The target is a bacterial integrase, with this sequence: MPRPDAVRRVKSYSAADGYVYQYYFFEGNRAQRSGSPGGEFTYAISTDRRSAFPFKIFVKQSALDAWAKLNGRPLTSSEEYAVAKMRLFQAFDEGSVQAPPDGQQAAEVLVDESNLEELLKQLGI

The starting nanobody, numbered sequentially along its chain, is: QLQLVESGGGLVQAGGSMRLSCAASRNVYDWIVGWHRQAPGKQRELVAKILPGVTYYADSVKGRFTISRDNTKNTVYLQMNSLKVEDTAVYYCAALRIFIGKEYWGQGTQVTVSS

All structures and outcomes described here are predictions from models, and none has been measured in an experiment.

## Mutant 1: Ile98Lys

Ile98, in the binder's CDR3 loop, lies against Ala6, Val7 and Tyr24 of the target. Mutating it to lysine is expected to reduce affinity sharply, so the starting design remains the running best. The mutant cannot be placed on the target with confidence. A likely reason is that the charged amine would have to shed water to enter a largely nonpolar patch.

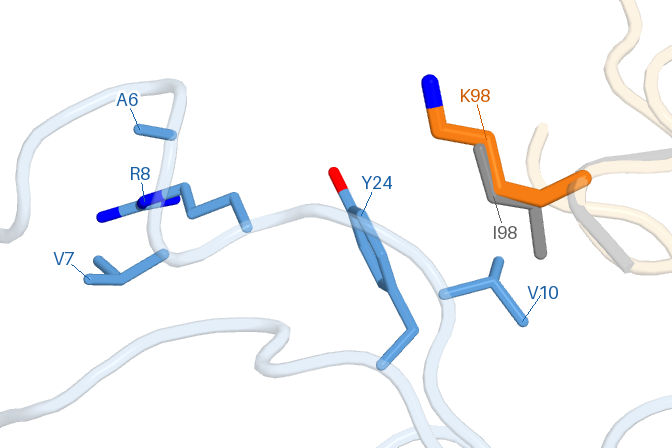
Ile98Lys near target Ala6, Val7, Arg8 and Tyr24, with the old side chain in gray, the new one in orange and target residues in blue. In every panel, a dashed line is a polar contact in that particular model; the text counts only contacts that most of the models share.

## Mutant 2: Lys49Trp

In CDR2, Lys49 rests on target Phe26 and forms a hydrogen bond to its backbone. With tryptophan here, the binder ranks far worse than the running best, and no reliable complex emerges. The rigid indole probably cannot reproduce the bond made by the slender, flexible lysine, and it may also crowd the site.

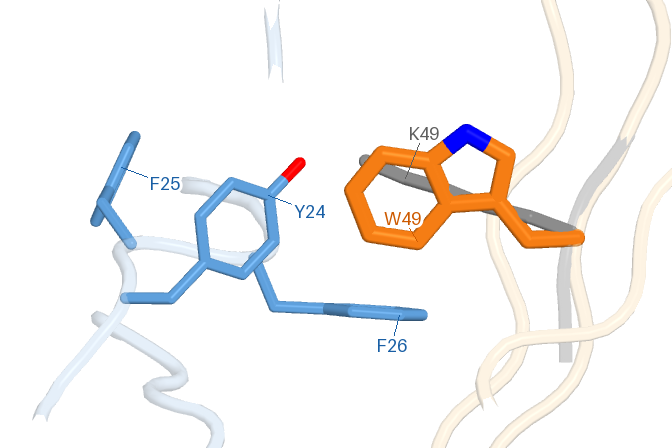
Lys49Trp, laid onto the earlier design's pose, beside target Tyr24, Phe25 and Phe26.

## Mutant 3: Asp30Ser, Leu51Gln, Tyr56His

Asp30 in CDR1 touches target Ser51 and shares a backbone hydrogen bond with Ala52. In CDR2, Leu51 contacts target Phe26, Ala44, Ala52 and Pro54, while Tyr56 covers target Phe26 and Glu27.

Changing all three is computed to be highly unfavorable, and the binding mode becomes uncertain. Putting a polar glutamine among the hydrophobic neighbors of Leu51 is one plausible cost, although the three effects cannot be separated.

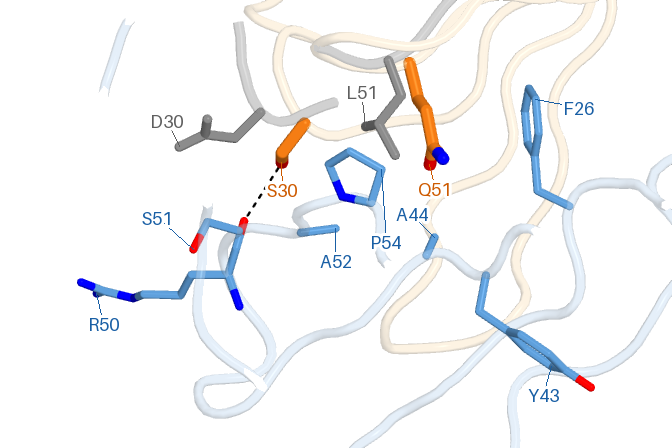
Leu51Gln and Asp30Ser with target residues including Phe26, Ala44, Ser51, Ala52 and Pro54.

## Mutant 4: Leu51Asp, Tyr56Thr, Arg97Ile

Binder Leu51 and Tyr56 both lean on target Phe26, and binder Arg97 lies against another positive residue, target Arg50. This triple mutant is a much poorer predicted binder than the running best, with no dependable placement. Any relief of charge repulsion seems to be outweighed, perhaps by burying an aspartate and losing the tyrosine ring.

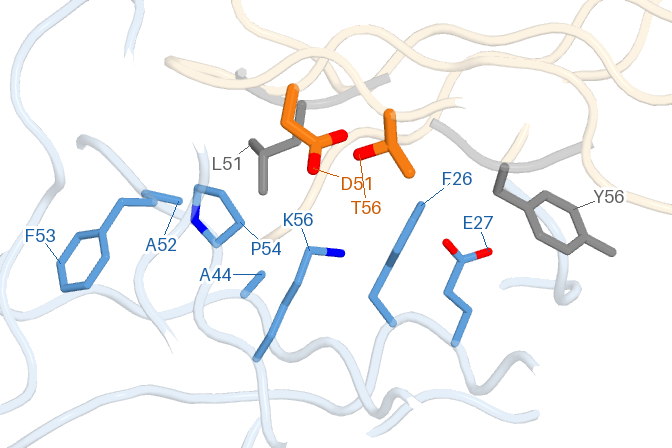
Leu51Asp and Tyr56Thr near target Phe26, Glu27, Ala44 and Pro54.

## Mutant 5: Ile98Leu

This mutation keeps the size of binder Ile98, which touches target Ala6, Val7 and Tyr24, but moves its branch point outward. The change is expected to enhance affinity, and the mutant becomes the running best.

The binder shifts, and Leu98 reaches target Val10, Gln22, Tyr24, Ala44, Ile45, Ser46 and Ala52. Binder Leu96 gains target Val10 and Tyr24, Ile32 trades target Phe26 for Ala44, and Arg97 leaves target Arg50. Leucine's shape appears to let it settle onto the target's strands in this arrangement.

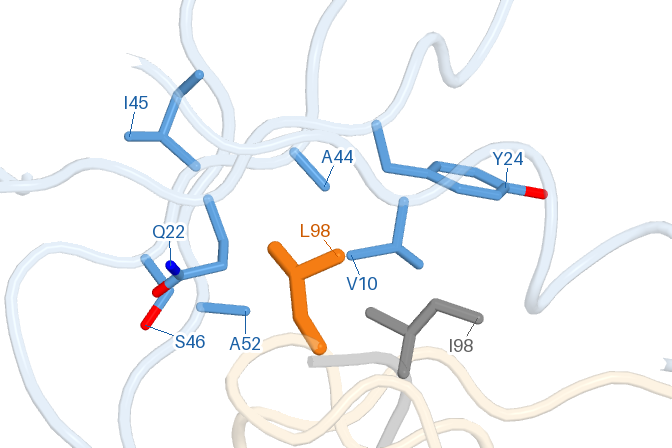
Ile98Leu among target Val10, Gln22, Tyr24, Ala44, Ile45, Ser46 and Ala52.

## Mutant 6: Ile32Tyr

Ile32 in CDR1 now sits against target Tyr24 and Ala44. Tyrosine in its place ranks far lower than the running best, and the model finds no convincing way to dock it. A long ring with a polar tip may simply not fit the space that isoleucine fills.

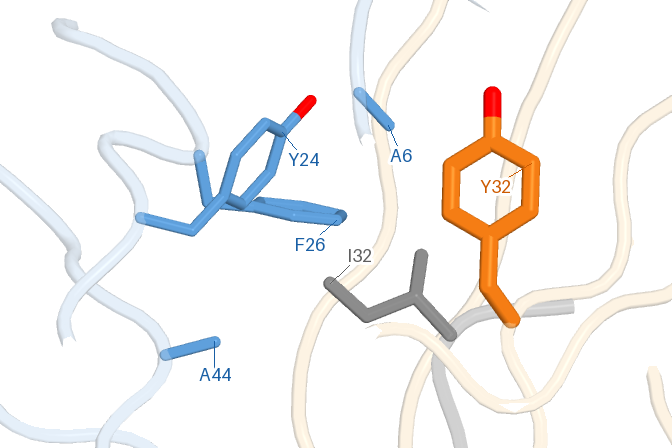
Ile32Tyr beside target Ala6, Tyr24, Phe26 and Ala44.

## Mutant 7: Val54Phe

Val54 in CDR2 contacts target Phe26 and Pro54. Enlarging it to phenylalanine is computed to be strongly unfavorable.

The ring keeps both contacts and adds target Thr42, but the binder moves. Its Asp30 loses target Ser51 and the backbone bond with Ala52, and its Lys49 approaches the like charge of target Arg8. Making room for the ring apparently costs more elsewhere than it gains locally.

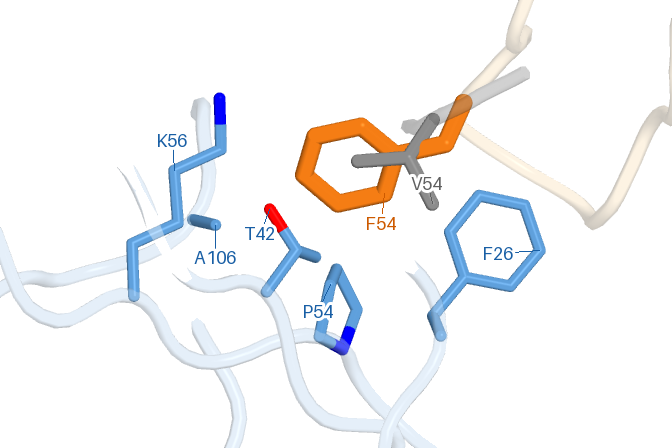
Val54Phe with target Phe26, Thr42, Pro54 and Lys56.

## Mutant 8: Ile32Val, Leu98Gly, Glu103Asp

Each mutation shortens a binder residue. Ile32 touches target Tyr24 and Ala44, Leu98 spreads over the strands around those residues, and Glu103 only grazes target Val7. The result ranks far worse than the running best.

In a shifted pose, Val32 retains only target Tyr24, Gly98 makes faint contact, and Asp103 has no steady partner. Binder Phe99 moves onto target Val10, Tyr24 and Ala44. Lost packing and a more flexible CDR3 are plausible causes, though no single mutation is isolated.

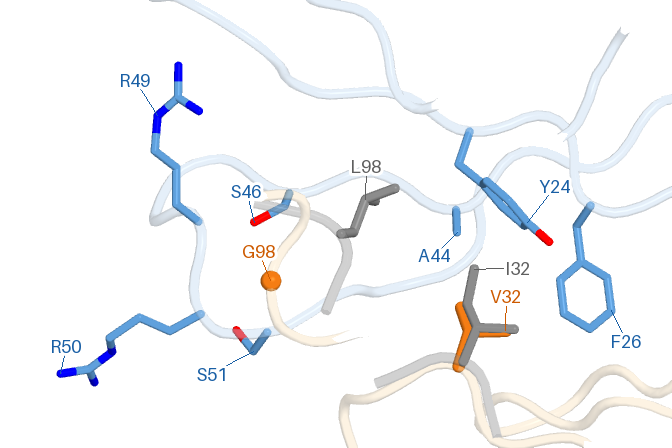
Leu98Gly and Ile32Val near target Tyr24, Phe26, Ala44, Ser46 and Arg49.

## Mutant 9: Ile32Ser

Serine replaces the binder isoleucine that meets target Tyr24 and Ala44. Affinity is expected to fall steeply, and the complex is too uncertain to give contacts. Serine probably offers too little nonpolar surface. Taken with the tyrosine mutant, this suggests that both size and hydrophobicity matter here.

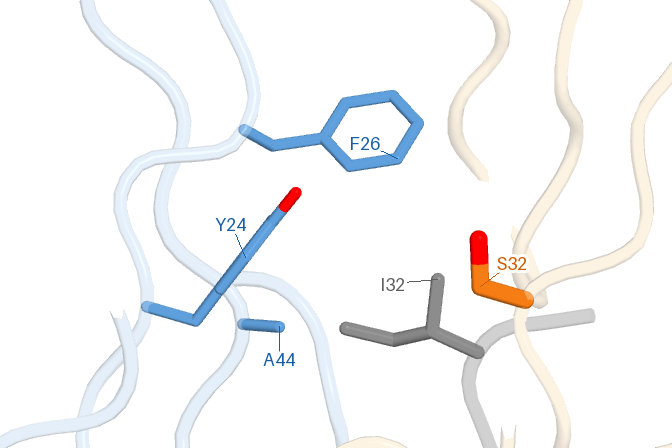
Ile32Ser next to target Tyr24, Phe26 and Ala44.

## Mutant 10: Val54Trp

Binder Val54, on target Phe26 and Pro54, now becomes tryptophan. This is a far poorer predicted binder than the running best, and it has no well-defined position on the target. As with phenylalanine, the likely problem is too much bulk for a site that accommodates valine.

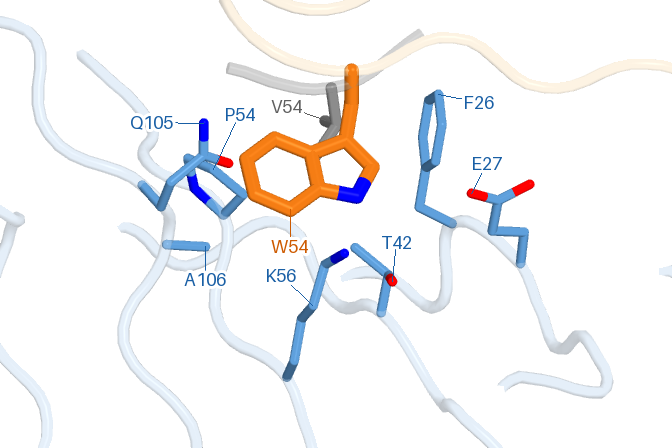
Val54Trp with target residues including Phe26, Thr42, Pro54 and Lys56.

## Mutant 11: Pro52Val, Tyr56Phe, Ile100Gln

Binder Pro52 only brushes target Pro54, Tyr56 lies on target Phe26 and Glu27, and Ile100 in CDR3 has no lasting contact. Together the mutations are computed to be favorable, and all three join Leu98 in the new running best.

Val52 presses on target Pro54, Phe56 keeps target Glu27, and Gln100 forms a hydrogen bond to the backbone of target Arg49. The pose adjusts, returning binder Ile32 to target Phe26 and leaving Phe99 on much of the strand surface that Leu98 had covered. Engaging two nearly idle positions may explain the gain, but the credit belongs to the set.

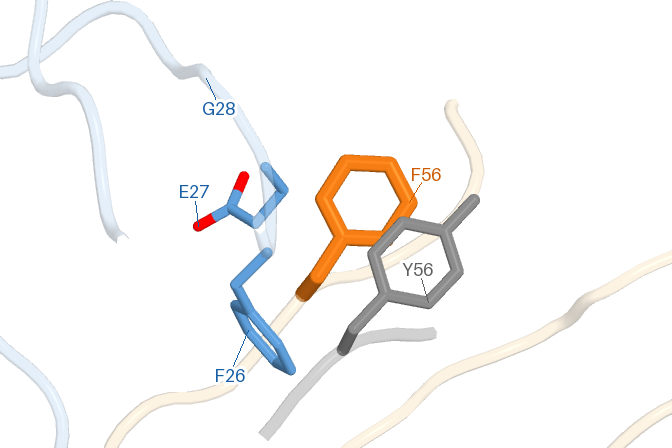
Tyr56Phe beside target Phe26, Glu27 and Gly28.

## Mutant 12: Lys49Leu, Leu96Phe, Glu103Arg

In the running best, Lys49 bonds to the backbone of target Phe26, Leu96 touches target Ala6, and Glu103 scarcely reaches target Pro4. Mutating the three ranks much lower.

The binder repositions, with Leu49 on target Tyr24 and Phe26, Phe96 on target Tyr24, and Arg103 just skimming that tyrosine. Leucine's side chain cannot donate lysine's hydrogen bond, which may contribute, as it may for Lys49Trp. The other two mutations could share the blame.

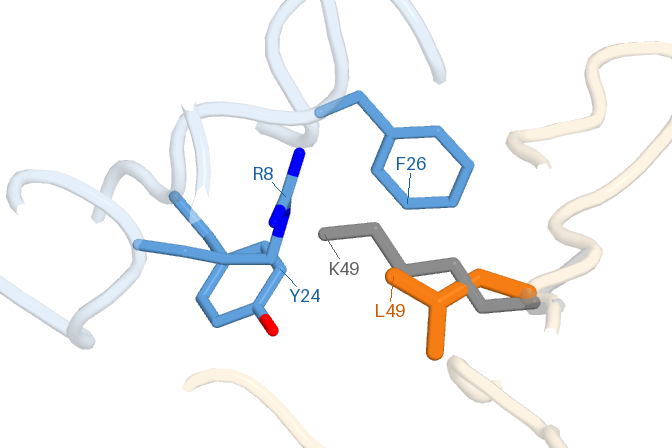
Lys49Leu, with the old binder laid onto the new pose, near target Arg8, Tyr24 and Phe26.

## Mutant 13: Leu51Ile, Leu98Ala, Phe99Trp

Binder Leu51 contacts target Phe26 and Ala44, and Leu98 contacts target Ala6, Val10 and Tyr24. Phe99 nestles among target Val10, Gln22, Tyr23, Ala44, Ile45, Ser46, Arg49 and Ala52. The combined change is expected to reduce affinity greatly.

Ile51 keeps only target Phe26, and Ala98 only target Tyr24. Trp99 lies mostly along the target loop from Arg49 to Ala52 and bonds to the Arg49 backbone, while binder Gln100 loses its bond there. Thinner packing on the strands is a reasonable explanation for the group's result.

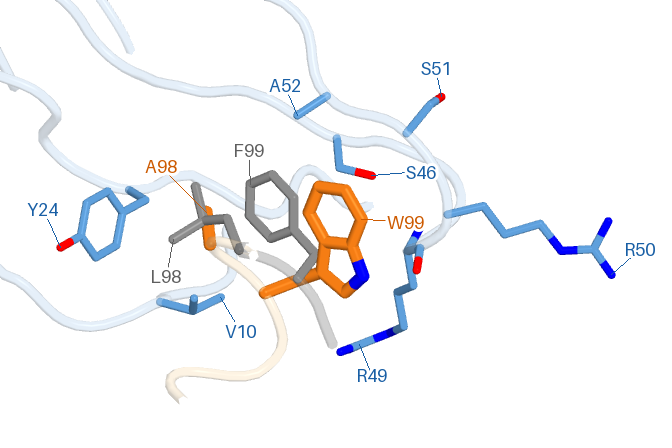
Phe99Trp and Leu98Ala with target Val10, Tyr24, Ser46 and Arg49 through Ala52.

## Mutant 14: Leu98Ile

Binder Leu98, on target Ala6, Val10 and Tyr24, returns to the starting isoleucine. The mutant ranks higher and is carried forward as the running best.

Ile98 itself touches only target Tyr24, but binder Leu96 and Phe99 now reach that ring too, and Lys49 gains contact with target Glu27. The benefit seems to come through these other residues. Since leucine ranks higher in the starting background, the preference at position 98 appears to depend on the mutations at 52, 56 and 100.

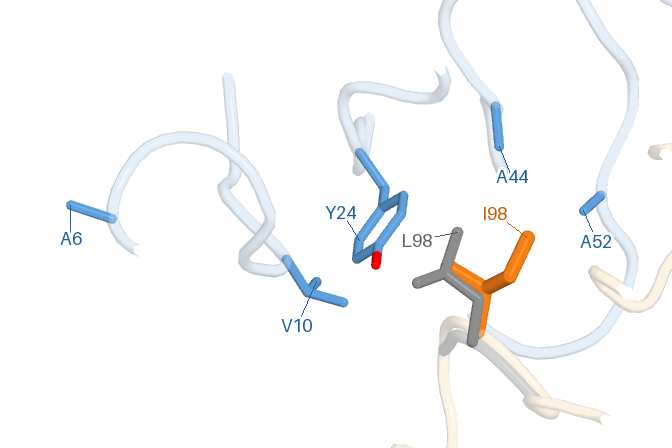
Leu98Ile among target Ala6, Val10, Tyr24, Ala44 and Ala52.

## Mutant 15: Phe99Leu

Binder Phe99 spans two target strands, Gln22 to Tyr24 and Ala44 to Ser46, along with nearby loop residues. Substituting leucine gives a poorer predicted binder.

Leu99 reaches only target Ser46, Arg49 and Arg50, and binder Gln100 loses its hydrogen bond. Hydrophobicity alone seems insufficient, and the flat phenyl ring probably matches the shape of this surface better.

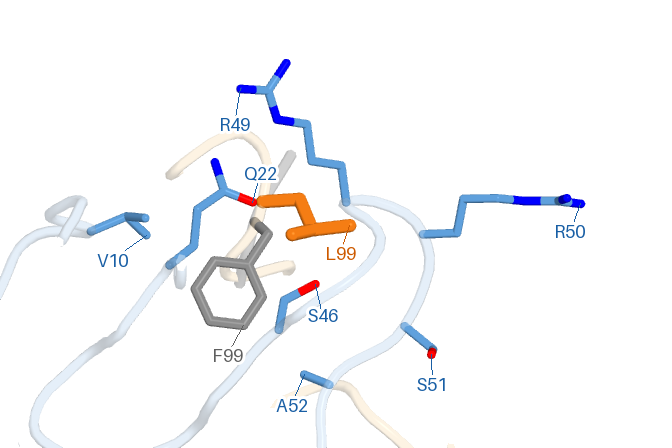
Phe99Leu near target Val10, Gln22, Ser46, Arg49 and Arg50.

## Mutant 16: Ile32Trp

Tryptophan replaces binder Ile32, which now touches both Tyr24 and Phe26 of the target. The mutation is computed to be very unfavorable. Trp32 holds only Phe26, and binder Leu96 also loses target Tyr24. The large indole likely disturbs packing around that tyrosine, so a bigger side chain ends up with fewer partners.

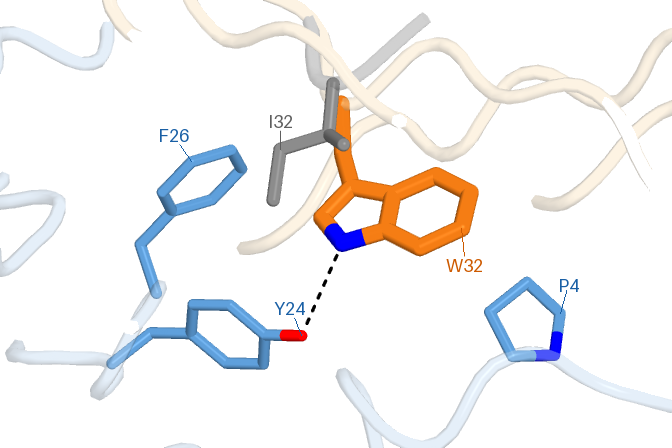
Ile32Trp beside target Pro4, Tyr24 and Phe26.

## Mutant 17: Leu51Trp, Phe99Arg, Gln100Ala

Binder Leu51 sits on target Phe26 and Ala44, Phe99 covers the strands, and Gln100 bonds to the backbone of target Arg49. With all three replaced, the design ranks far below the running best and yields no trustworthy pose. Crowding at 51, a positive charge at 99 near the target's arginines, and the missing hydrogen bond at 100 could each contribute.

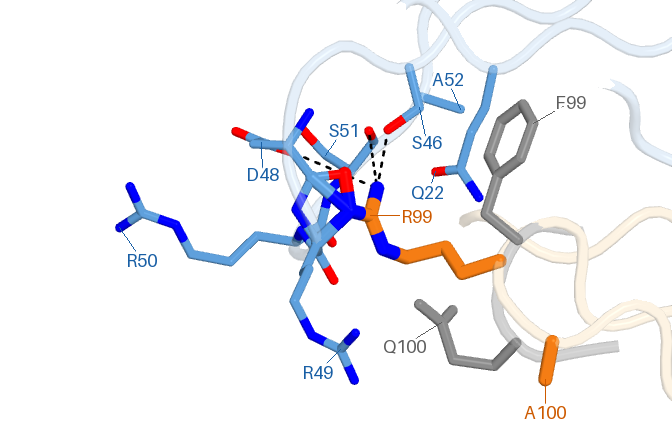
Phe99Arg and Gln100Ala with target Gln22, Ser46 and Asp48 through Ala52.

## Mutant 18: Ile32Val, Ile50Arg, Phe99Ile

Binder Ile32 contacts target Tyr24 and Phe26, Ile50 lightly touches target Phe26, and Phe99 bridges the two strands. A large reduction in affinity is expected from this set.

Val32 and Arg50 keep their predecessors' contacts, but the pose changes, Ile99 ends up on target Thr47 and Asp48, and binder Gln100 loses its bond. Removal of the phenyl ring is a likely factor, consistent with Phe99Leu, although the other mutations may add to the loss.

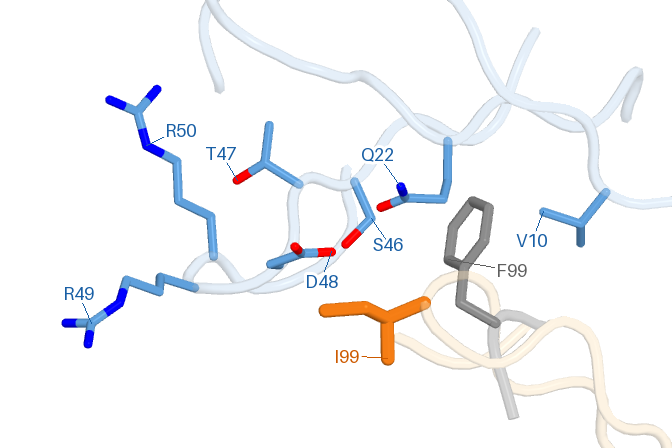
Phe99Ile near target Val10, Gln22 and Ser46 through Arg50.

## Mutant 19: Asp30Gly

Binder Asp30 rests against target Ala52 and forms a hydrogen bond to its backbone. The glycine mutant ranks worse, leaving the running best unchanged. Gly30 hardly contacts Ala52, so the mutation probably removes a polar anchor and may also loosen CDR1.

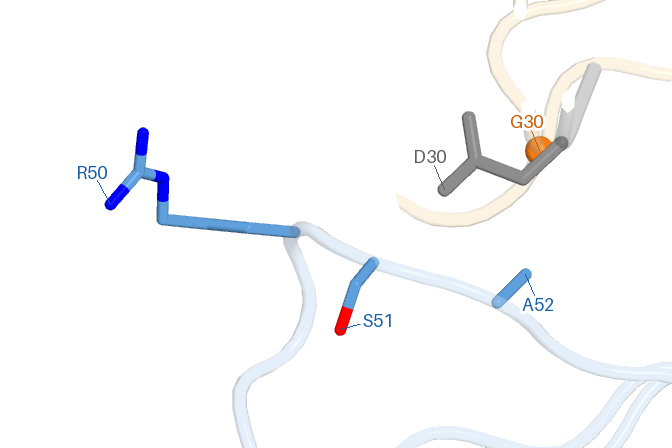
Asp30Gly beside target Arg50, Ser51 and Ala52.

## What the predictions favor

The best design overall is mutant 14, which ranks far better than the start. It carries Pro52Val, Tyr56Phe and Ile100Gln, with position 98 back at isoleucine.

Its sequence is: QLQLVESGGGLVQAGGSMRLSCAASRNVYDWIVGWHRQAPGKQRELVAKILVGVTFYADSVKGRFTISRDNTKNTVYLQMNSLKVEDTAVYYCAALRIFQGKEYWGQGTQVTVSS

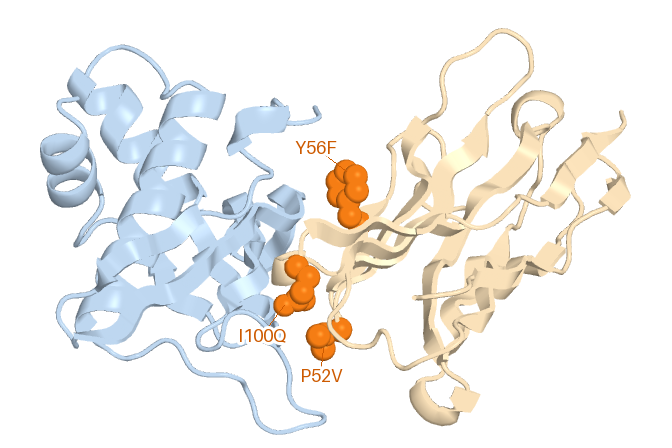
The final complex, with the target in pale blue, the binder in pale orange and side chains that differ from the start as orange spheres.

The predictions favor a closely fitted hydrophobic surface over the target strands bearing Tyr24, Phe26 and Ala44. On the binder, phenylalanine at 99 makes the broadest contact, supported by isoleucine at 32, leucine at 51 and a compact valine at 54. Position 98 suits isoleucine or leucine, depending on the rest of the sequence.

Polar anchors surround this core. Binder Asp30 bonds to the backbone of target Ala52, and Gln100 to that of target Arg49. Binder Lys49 bonds to the backbone of target Phe26 and forms a salt bridge with Glu27. The binder's Val52, Phe56 and Gln100 are favored as a group, with their separate contributions unknown.

The predictions argue against aromatic bulk at binder positions 32, 49 and 54, serine at 32, lysine at 98, and removing the side chain at 30 or the ring at 99. Polar replacements at 51 also fare badly, though they appear only alongside other mutations. Above all, the predictions favor side chains that fit the hydrophobic core without pulling the surrounding hydrogen bonds out of place.